The surface at this site is mostly small and nonpolar: a helix lined with alanines that runs into a valine and a proline, next to a strand whose backbone is partly open to pairing. Acidic and basic side chains sit around this greasy patch. A binder has to fill shallow nonpolar ground with well-shaped side chains, and also place its own charges opposite the target's. The target is a bacterial zinc-dependent peptidase, and the binder is a nanobody, a single antibody domain that makes contact mainly through three loops, CDR1 to CDR3. Every structure and every change in binding described here is a computed prediction; nothing has been measured.

Target sequence: MTSLATMIAGMALLATARKPAAVIAVAPVGEAPAAEVAALVPVLSESFGCEIVIAPAVPLPARAWNASRRQYLSTTLLDSLARAKRPEWERLLGVADVDLYVPNLNFVFGEGDSGRGVAVFSLARLRGALFRKRAATEAVHELGHTFGLAHCDDPHCVMWFSNNLAETDRKGTHFCPRHQKELARSRL

Starting nanobody: QVQLQESGGGLVQPGGSLRLSCAASGSILSGYTVGWYRQAPGKQREPVAISLRRGGNAYAEPVKGRFTISRDNAQNKVYLQMNSLKPEDTAVYYCWLYDTVTLDESWGQGTQVTVSS

Co-folded model of the target and the binder:
Amino acid sequence: MTSLATMIAGMALLATARKPAAVIAVAPVGEAPAAEVAALVPVLSESFGCEIVIAPAVPLPARAWNASRRQYLSTTLLDSLARAKRPEWERLLGVADVDLYVPNLNFVFGEGDSGRGVAVFSLARLRGALFRKRAATEAVHELGHTFGLAHCDDPHCVMWFSNNLAETDRKGTHFCPRHQKELARSRL
Amino acid sequence: QVQLQESGGGLVQPGGSLRLSCAASGSILSGYTVGWYRQAPGKQREPVAISLRRGGNAYAEPVKGRFTISRDNAQNKVYLQMNSLKPEDTAVYYCWLYDTVTLDESWGQGTQVTVSS
């Protein structure tokens, strides 16, 4: 029979050893600029409080192309990301630089799949003076959805829904206190 | 105004090592994310290594296992140790400072690294 001290140490070691390391990966999809992917790392690290790794580029799947729309189906990009996701990554965020759609919408900025732990967003419609802020906001927002966070009524929370870039520019990259607590709970 | 000055570049044979240094003035590095980018002729500037203000590092795939970023907050410096250098590492290397609150960045003037037999 192990001593009390051995059992306490053994149980603590087993608990910490079985807890998955919190790692989020970010990857370019296709020809997305490496500089813009890398600029997300510090923001994502602070927003999610975990290690962020830069993953190898994921090829832009030719089957996602819709010639009549001149756009890529974001759901097919999520399939490619799900296949590229490694078990040690809690989530994988793809960063594209092509125009995205889903059926019945003219375009989307991004899409998330909480079941498979992947999200994608595109830089293609974000260019302008606030490009870096917009990219950071979309990255945090889409990853937030993969952790089960819903839209927020606070227009200064990154989970606030926005209909246009002006509203995106207003909300910023920070979670409100409620969503910060929800994020912490979902990750434990 | 943050000013960043790189040093330690030079000519080295394949398989060799170099250590780049970046000194900062006008701001305290411990409040910022800092890192290194590089630009080869005819290519876009690309990330190399990032040291996060709250701890931890990130590396681009081509340099993982060969390059190590570190900081000395007391000396207000950041370093890049480059081992097992290859001809494709030839580039101008830039020190980079990033404010995650304002999303502003600053750049050094660059230091040339040339890996050639």

Numbering runs sequentially along each chain, so it does not follow the usual antibody schemes. In the starting model, the binder's T33, L52, Y98 and T100 pack on the target's P42, while Y37, P47 and I50 cover its alanines A34, A35 and A38. At the edges, the binder's R53 pairs with the target's E46, and the binder's E105 pairs with the target's R132. Each design below changes the best design so far, which at first is this starting nanobody.

The first design carries Y98I. Y98 sits in CDR3 and packs on the target's P42 and V43. For the Y98I variant, predicted affinity for the target falls far below that of the best design so far, so Y98 stays. The model gives no dependable placement for I98, and its contacts can't be read. Isoleucine is nonpolar but has no aromatic ring, which suggests that greasiness alone is not enough here.

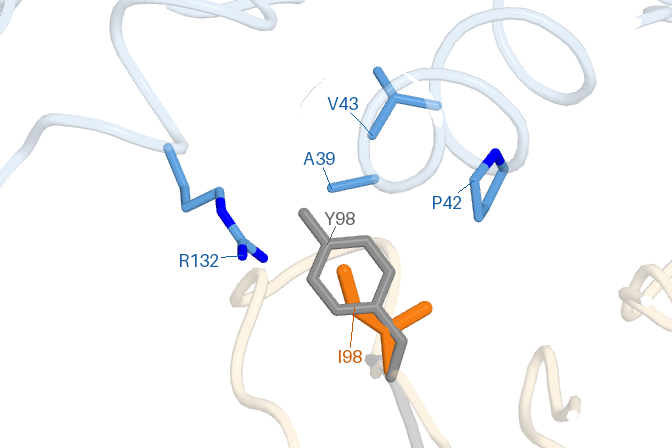
Y98I in close-up, with the old side chain in gray, the new one in orange and the target's A39, P42, V43 and R132 in blue. Each close-up shows one of several predicted models, with close polar atoms joined by dashes; only those that persist from model to model count as bonds in the text.

The next design carries Y59R, near the end of CDR2. Y59 has no lasting contact with the target in the starting model. With Y59R, this binder is predicted to grip the target worse, and the mutation is dropped. The pose shifts: R59 pairs backbone to backbone with the target's I54, and P47, I50 and L52 gain nonpolar contacts. In exchange, T100 loses both its hydrogen bond to E46 and its packing there. That loss may outweigh the gains, though the contacts do not settle it.

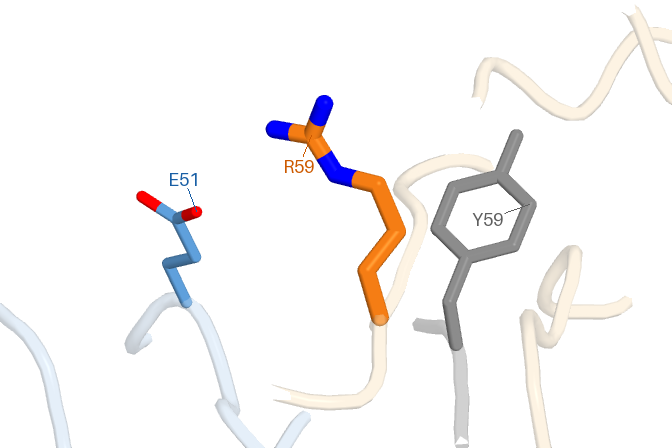
Y59R in close-up, with the target's E51 drawn.

Three mutations come together in the next design: R53K, Y59F and Y98S. R53 packs on the target's E46 and forms a salt bridge with it, Y59 touches nothing steadily, and Y98 packs on P42 and V43. Applied to this binder, the trio is predicted to be strongly detrimental to binding the target, and the starting nanobody remains the best. No trustworthy pose comes out for the new side chains. R53K keeps the positive charge, while Y98S removes a large aromatic ring. The loss of that ring is a plausible contributor, but this design can't separate the three.

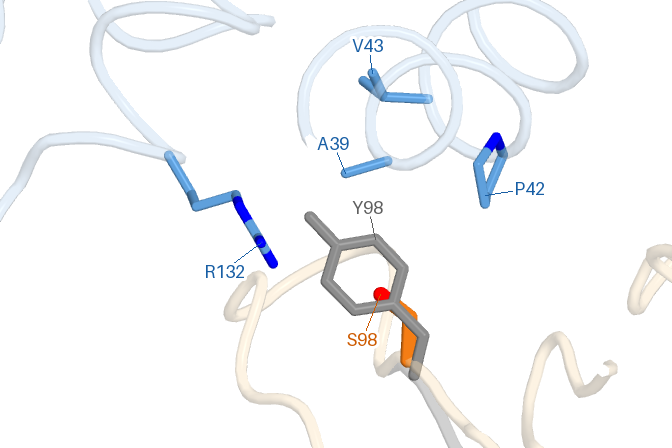
Y98S in close-up, with the target's A39, P42, V43 and R132 drawn.

A58D changes a small CDR2 residue that lies lightly against the target's V41 and I52. Once A58D is introduced, the predicted interaction between this binder and the target weakens greatly, and A58 is kept. The model is too unsure of the new pose to show what D58 touches. A likely reason is that a negative charge is poorly suited to a spot beside two nonpolar side chains.

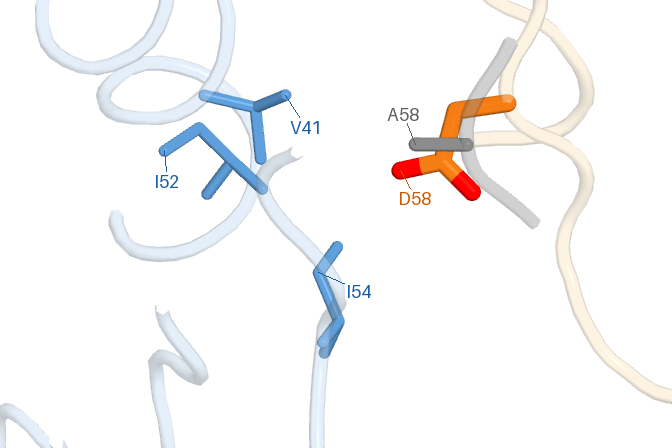
A58D in close-up, with the target's V41, I52 and I54 drawn.

The next design combines R54K, A58L and E105Y. R54 lightly touches the target's E46, A58 rests near V41 and I52, and E105, in CDR3, holds a salt bridge with R132. For this triple variant, predicted affinity relative to the best design so far falls by a wide margin, and none of the three is kept. Their new contacts are unresolved. E105Y gives up the negative charge facing R132, which may hurt, but the larger side chain at 58 could matter as well.

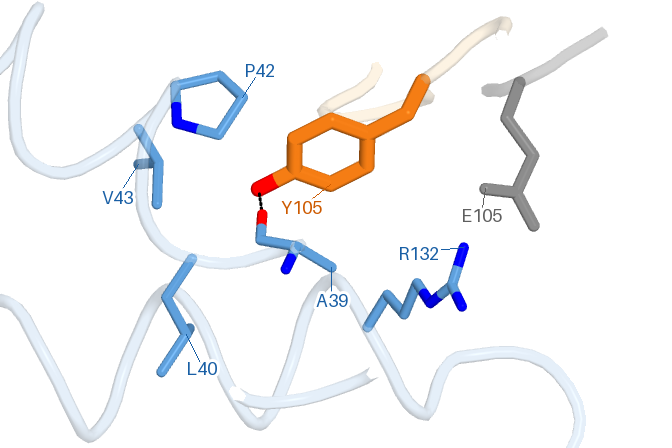
E105Y in close-up, with the target's A39, L40, P42, V43 and R132 drawn.

G31E places an acidic side chain in CDR1, where G31 has no steady contact with the target. With G31E, this binder is expected to grip the target worse, so the glycine stays. E31 makes no steady contact either, and the modelled contacts offer no explanation for the drop.

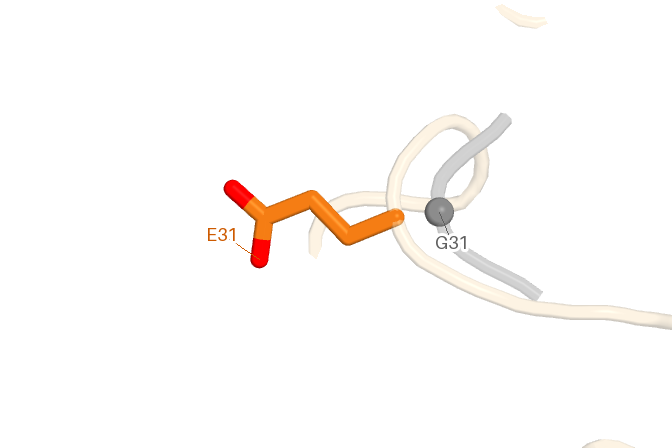
G31E in close-up, with no target residue close enough to be drawn.

E105I tests the CDR3 acid by itself. E105 forms a salt bridge with the target's R132. Applied to this binder, E105I is predicted to be detrimental to binding the target, and E105 is retained. The pose shifts, and I105 still packs on R132, but without a charge to pair with it. Y37, P47 and I50 gain nonpolar contacts, while R53 and T100 lose their polar links to E46. Lost charge pairing is the simplest reading.

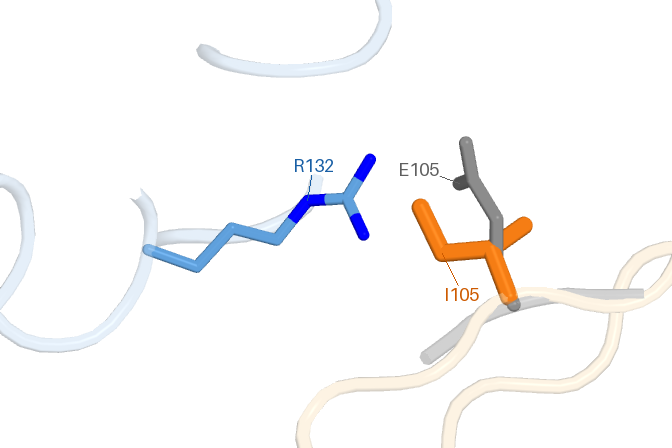
E105I in close-up, with the old binder laid onto the new pose and the target's R132 drawn.

E105A cuts the same side chain down to a methyl group, again where E105 pairs with R132. Once E105A is introduced, the modelled interaction between this binder and the target weakens severely, and E105 stays once more. Where A105 ends up is uncertain. Alanine has neither the charge to pair with R132 nor much bulk to pack against it, which fits the large drop.

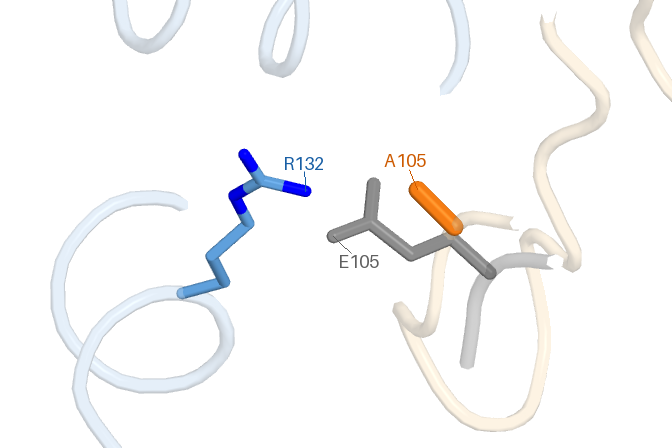
E105A in close-up, with the target's R132 drawn.

Y98R returns to the CDR3 tyrosine that packs on P42 and V43. For the Y98R variant, predicted affinity for the target relative to the best design so far falls steeply, and the tyrosine is kept. R98 has no reliable modelled position. Arginine is long enough to reach the surface, but it brings a positive charge and no aromatic ring to a largely nonpolar patch, a likely mismatch.

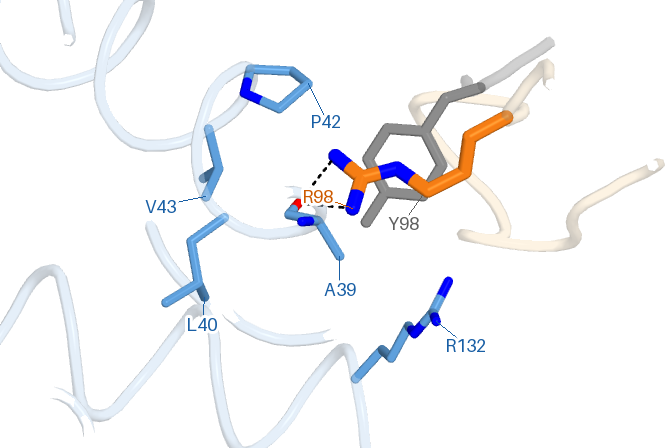
Y98R in close-up, with the target's A39, L40, P42, V43 and R132 drawn.

N57T is in CDR2, where N57 makes no steady contact with the target. With N57T, this binder is predicted to grip the target better, and the mutation is carried forward into the best design so far. T57 now grazes the target's I52, and I50 adds packing on V41. Threonine's methyl group probably suits this nonpolar neighborhood better than asparagine's amide.

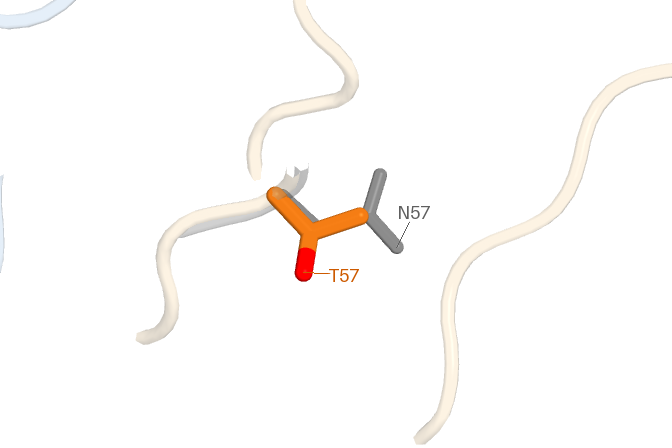
N57T in close-up, with no target residue close enough to be drawn.

Y59N is built on the N57T design, in which Y59 lightly touches the target's I54. Applied to this binder, Y59N is predicted to be detrimental to binding the target, so N57T alone remains the best. N59 loses the touch on I54, and the binder's K64 loses its hydrogen bond to the I54 backbone. A smaller, more polar side chain probably covers this edge less well.

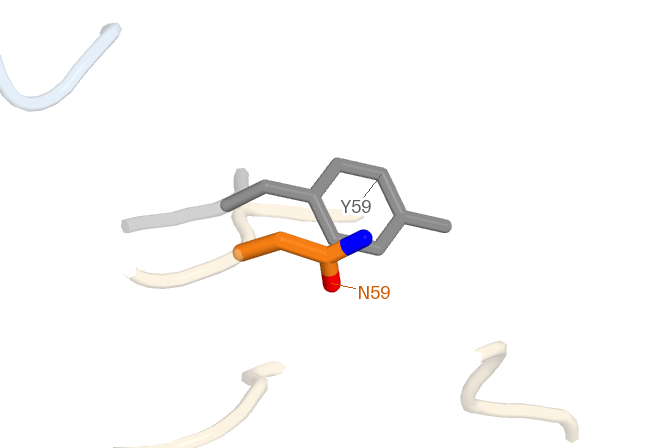
Y59N in close-up, with no target residue close enough to be drawn.

R53S, Y59I and T100P are made together. R53 packs on the target's E46 and pairs with its charge, Y59 brushes I54, and T100 packs on P42 and E46 while hydrogen bonding to E46. Once the three are introduced, the predicted interaction between this binder and the target weakens dramatically, and all three are dropped. The new pose is not clear enough to interpret. Neither S53 nor P100 can replace the charge or side-chain hydroxyl it displaces, but the damage can't be assigned to any one mutation.

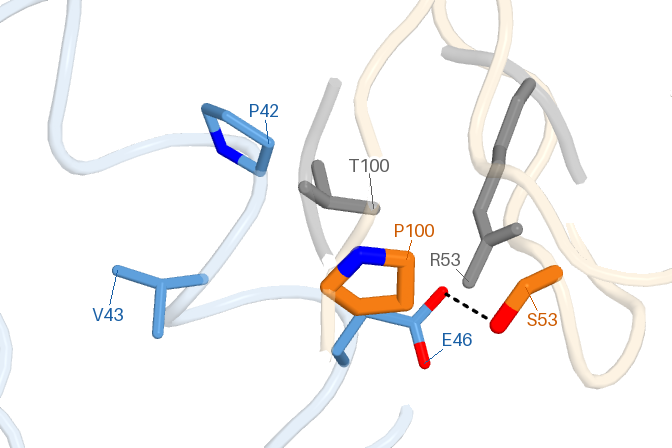
T100P and R53S in close-up, with the target's P42, V43 and E46 drawn.

W96N, Y98V and T100Y all fall in CDR3. W96 lightly touches the target's P42, Y98 packs on P42 and V43, and T100 contacts P42 and E46. For this variant, affinity for the target relative to the best design so far is predicted to fall by a large amount, and the loop stays as it was. The model leaves the new contacts undefined. Two aromatic rings are lost and one is added at a different position; losing the ring at 98 is a reasonable suspect, given the drops for Y98I and Y98R alone.

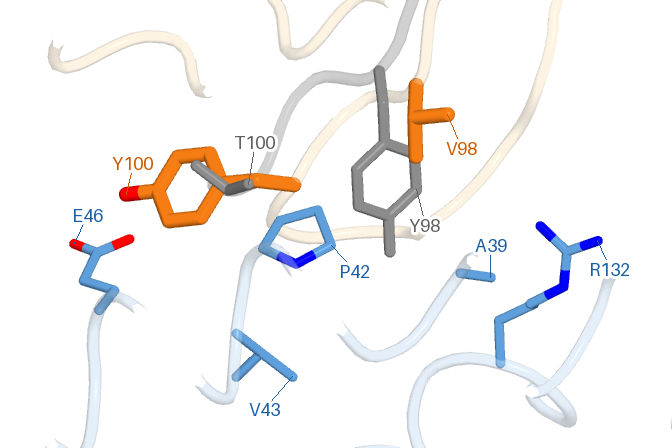
T100Y and Y98V in close-up, with the target's A39, P42, V43, E46 and R132 drawn.

I50T, L52I and Y59F alter three CDR2 positions. I50 packs on the target's A38 and V41, L52 packs on P42, and Y59 touches I54. With these mutations, this binder is predicted to grip the target much worse, and the N57T design is still the best. The modelled interface is too uncertain to trace. I50T swaps a nonpolar side chain for a smaller, more polar one, which may cost packing, but its share is unknown.

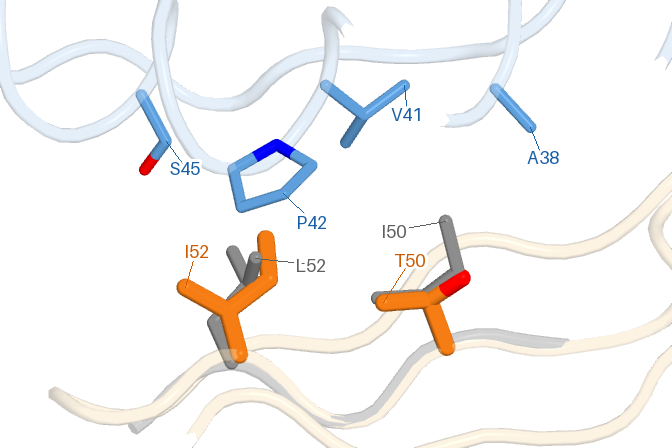
L52I and I50T in close-up, with the variant laid onto the earlier design's pose and the target's A38, V41, P42 and S45 drawn.

L52W, T100L and E105D span CDR2 and CDR3. L52 packs on P42, T100 packs on P42 and E46 and hydrogen bonds to E46, and E105 pairs with R132. Applied to this binder, the combination is predicted to be highly detrimental to binding the target, and it is set aside. No firm contacts emerge. E105D preserves the negative charge, so the much bulkier W52 or the loss of the T100 hydroxyl may be at fault; the design does not tell them apart.

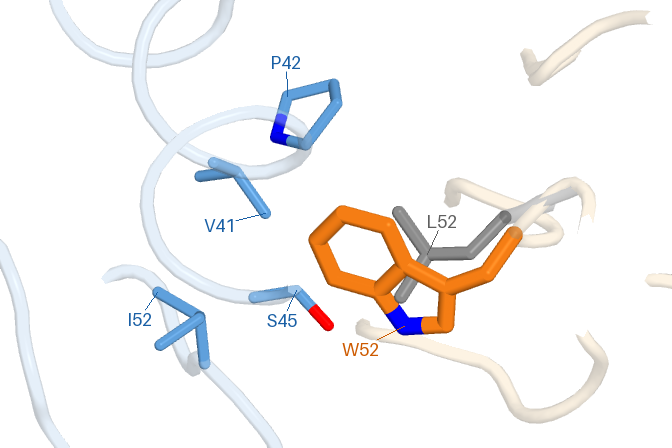
L52W in close-up, with the target's V41, P42, S45 and I52 drawn.

T57E revisits the threonine that grazes the target's I52. Once T57E is introduced, the expected interaction between this binder and the target weakens, and T57 is kept. E57 loses the touch on I52, and K64 loses its hydrogen bond to the I54 backbone, although W96 gains packing on A39. An acidic charge is probably a poor neighbor for I52.

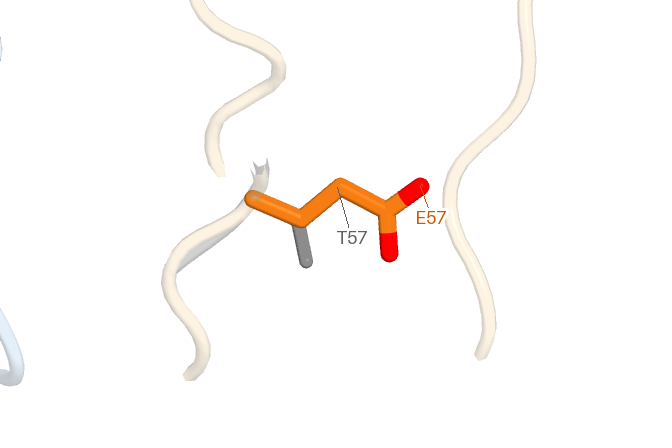
T57E in close-up, with no target residue close enough to be drawn.

G56K replaces a CDR2 glycine that has no steady contact with the target. For the G56K variant, predicted affinity for the target relative to the best design so far rises, and G56K joins N57T. K56 only skims the target's S45. Elsewhere, P47 packs on I54, L52 on V41 and A58 on I52, while K64, Y98 and T100 each lose one contact. The wider nonpolar packing probably outweighs those losses.

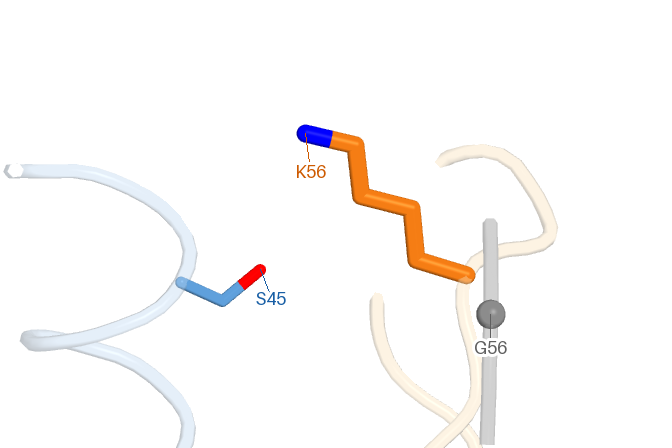
G56K in close-up, with the target's S45 drawn.

R53I, R54D and E105D are added to the design with N57T and G56K. In that model R53 has no steady contact, R54 forms a salt bridge with the target's E46, and E105 forms one with R132. With these three, this binder is predicted to grip the target better, and all are carried forward. I53 and D54 make no steady contact, while D105 keeps the salt bridge with R132. L103 gains a hydrogen bond from its backbone to R132, and L52 loses its packing on V41. Keeping the acid at 105 fits the result, but the gain can't be divided among the three.

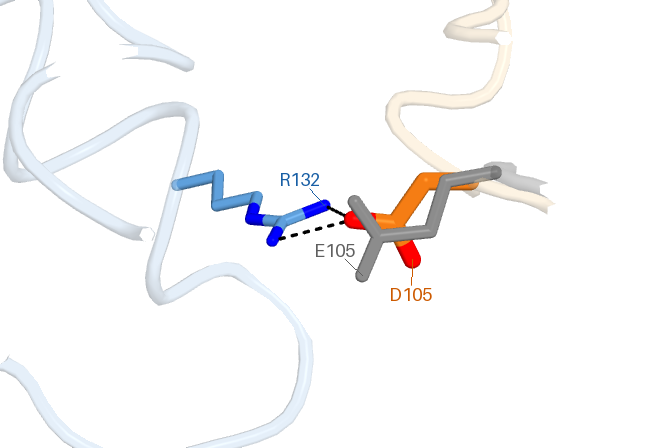
E105D in close-up, with the target's R132 drawn.

The best design overall therefore carries R53I, R54D, G56K, N57T and E105D, and its predicted binding is far stronger than that of the starting nanobody.

Final nanobody: QVQLQESGGGLVQPGGSLRLSCAASGSILSGYTVGWYRQAPGKQREPVAISLIDGKTAYAEPVKGRFTISRDNAQNKVYLQMNSLKPEDTAVYYCWLYDTVTLDDSWGQGTQVTVSS

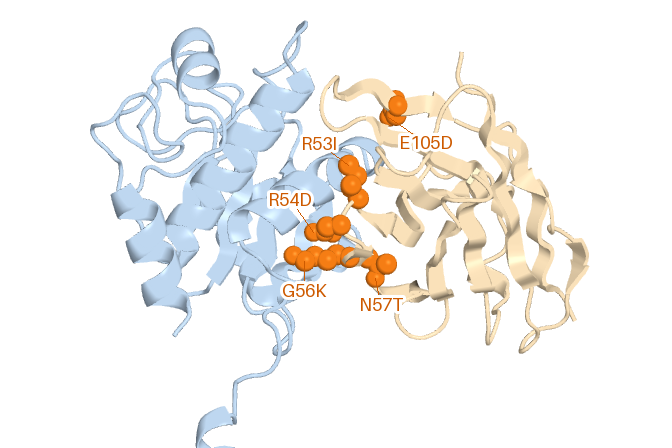
The whole final complex, with the target in pale blue, the binder in pale orange and the side chains that differ from the start shown as orange spheres.

The predictions favor a binder that covers the nonpolar patch and answers the charge at its edge. Position 98 calls for tyrosine: isoleucine and arginine each cause a large predicted drop alone, and serine and valine appear only in combinations that also fall far. In the final model Y98 packs on A39, P42 and R132. Position 105 calls for an acid facing R132. Alanine and isoleucine both lose ground there, while aspartate keeps the salt bridge in the final design, though it also appears in a combination that fails badly in the predictions.

In CDR2, position 58 favors a small, uncharged residue near I52, since aspartate is costly; leucine was tried only in a combination. Position 57 favors threonine over asparagine or glutamate, and lysine at 56 is predicted to help. Tyrosine at 59 is preferred to arginine or asparagine, and in the final model it pairs backbone to backbone with I54. Nonpolar I50 and L52 cover A38, V41 and P42, but their replacements were never tested alone. Nearby, the binder's E61 and K64 form salt bridges with the target's R86 and E51.

Contacts with E46 look less essential, because the final model has none. What to avoid is clearer: losing the ring at 98, losing the acid at 105, and putting negative charge at 57 or 58. Glutamate at 31 is also disfavored, for reasons the contacts do not show.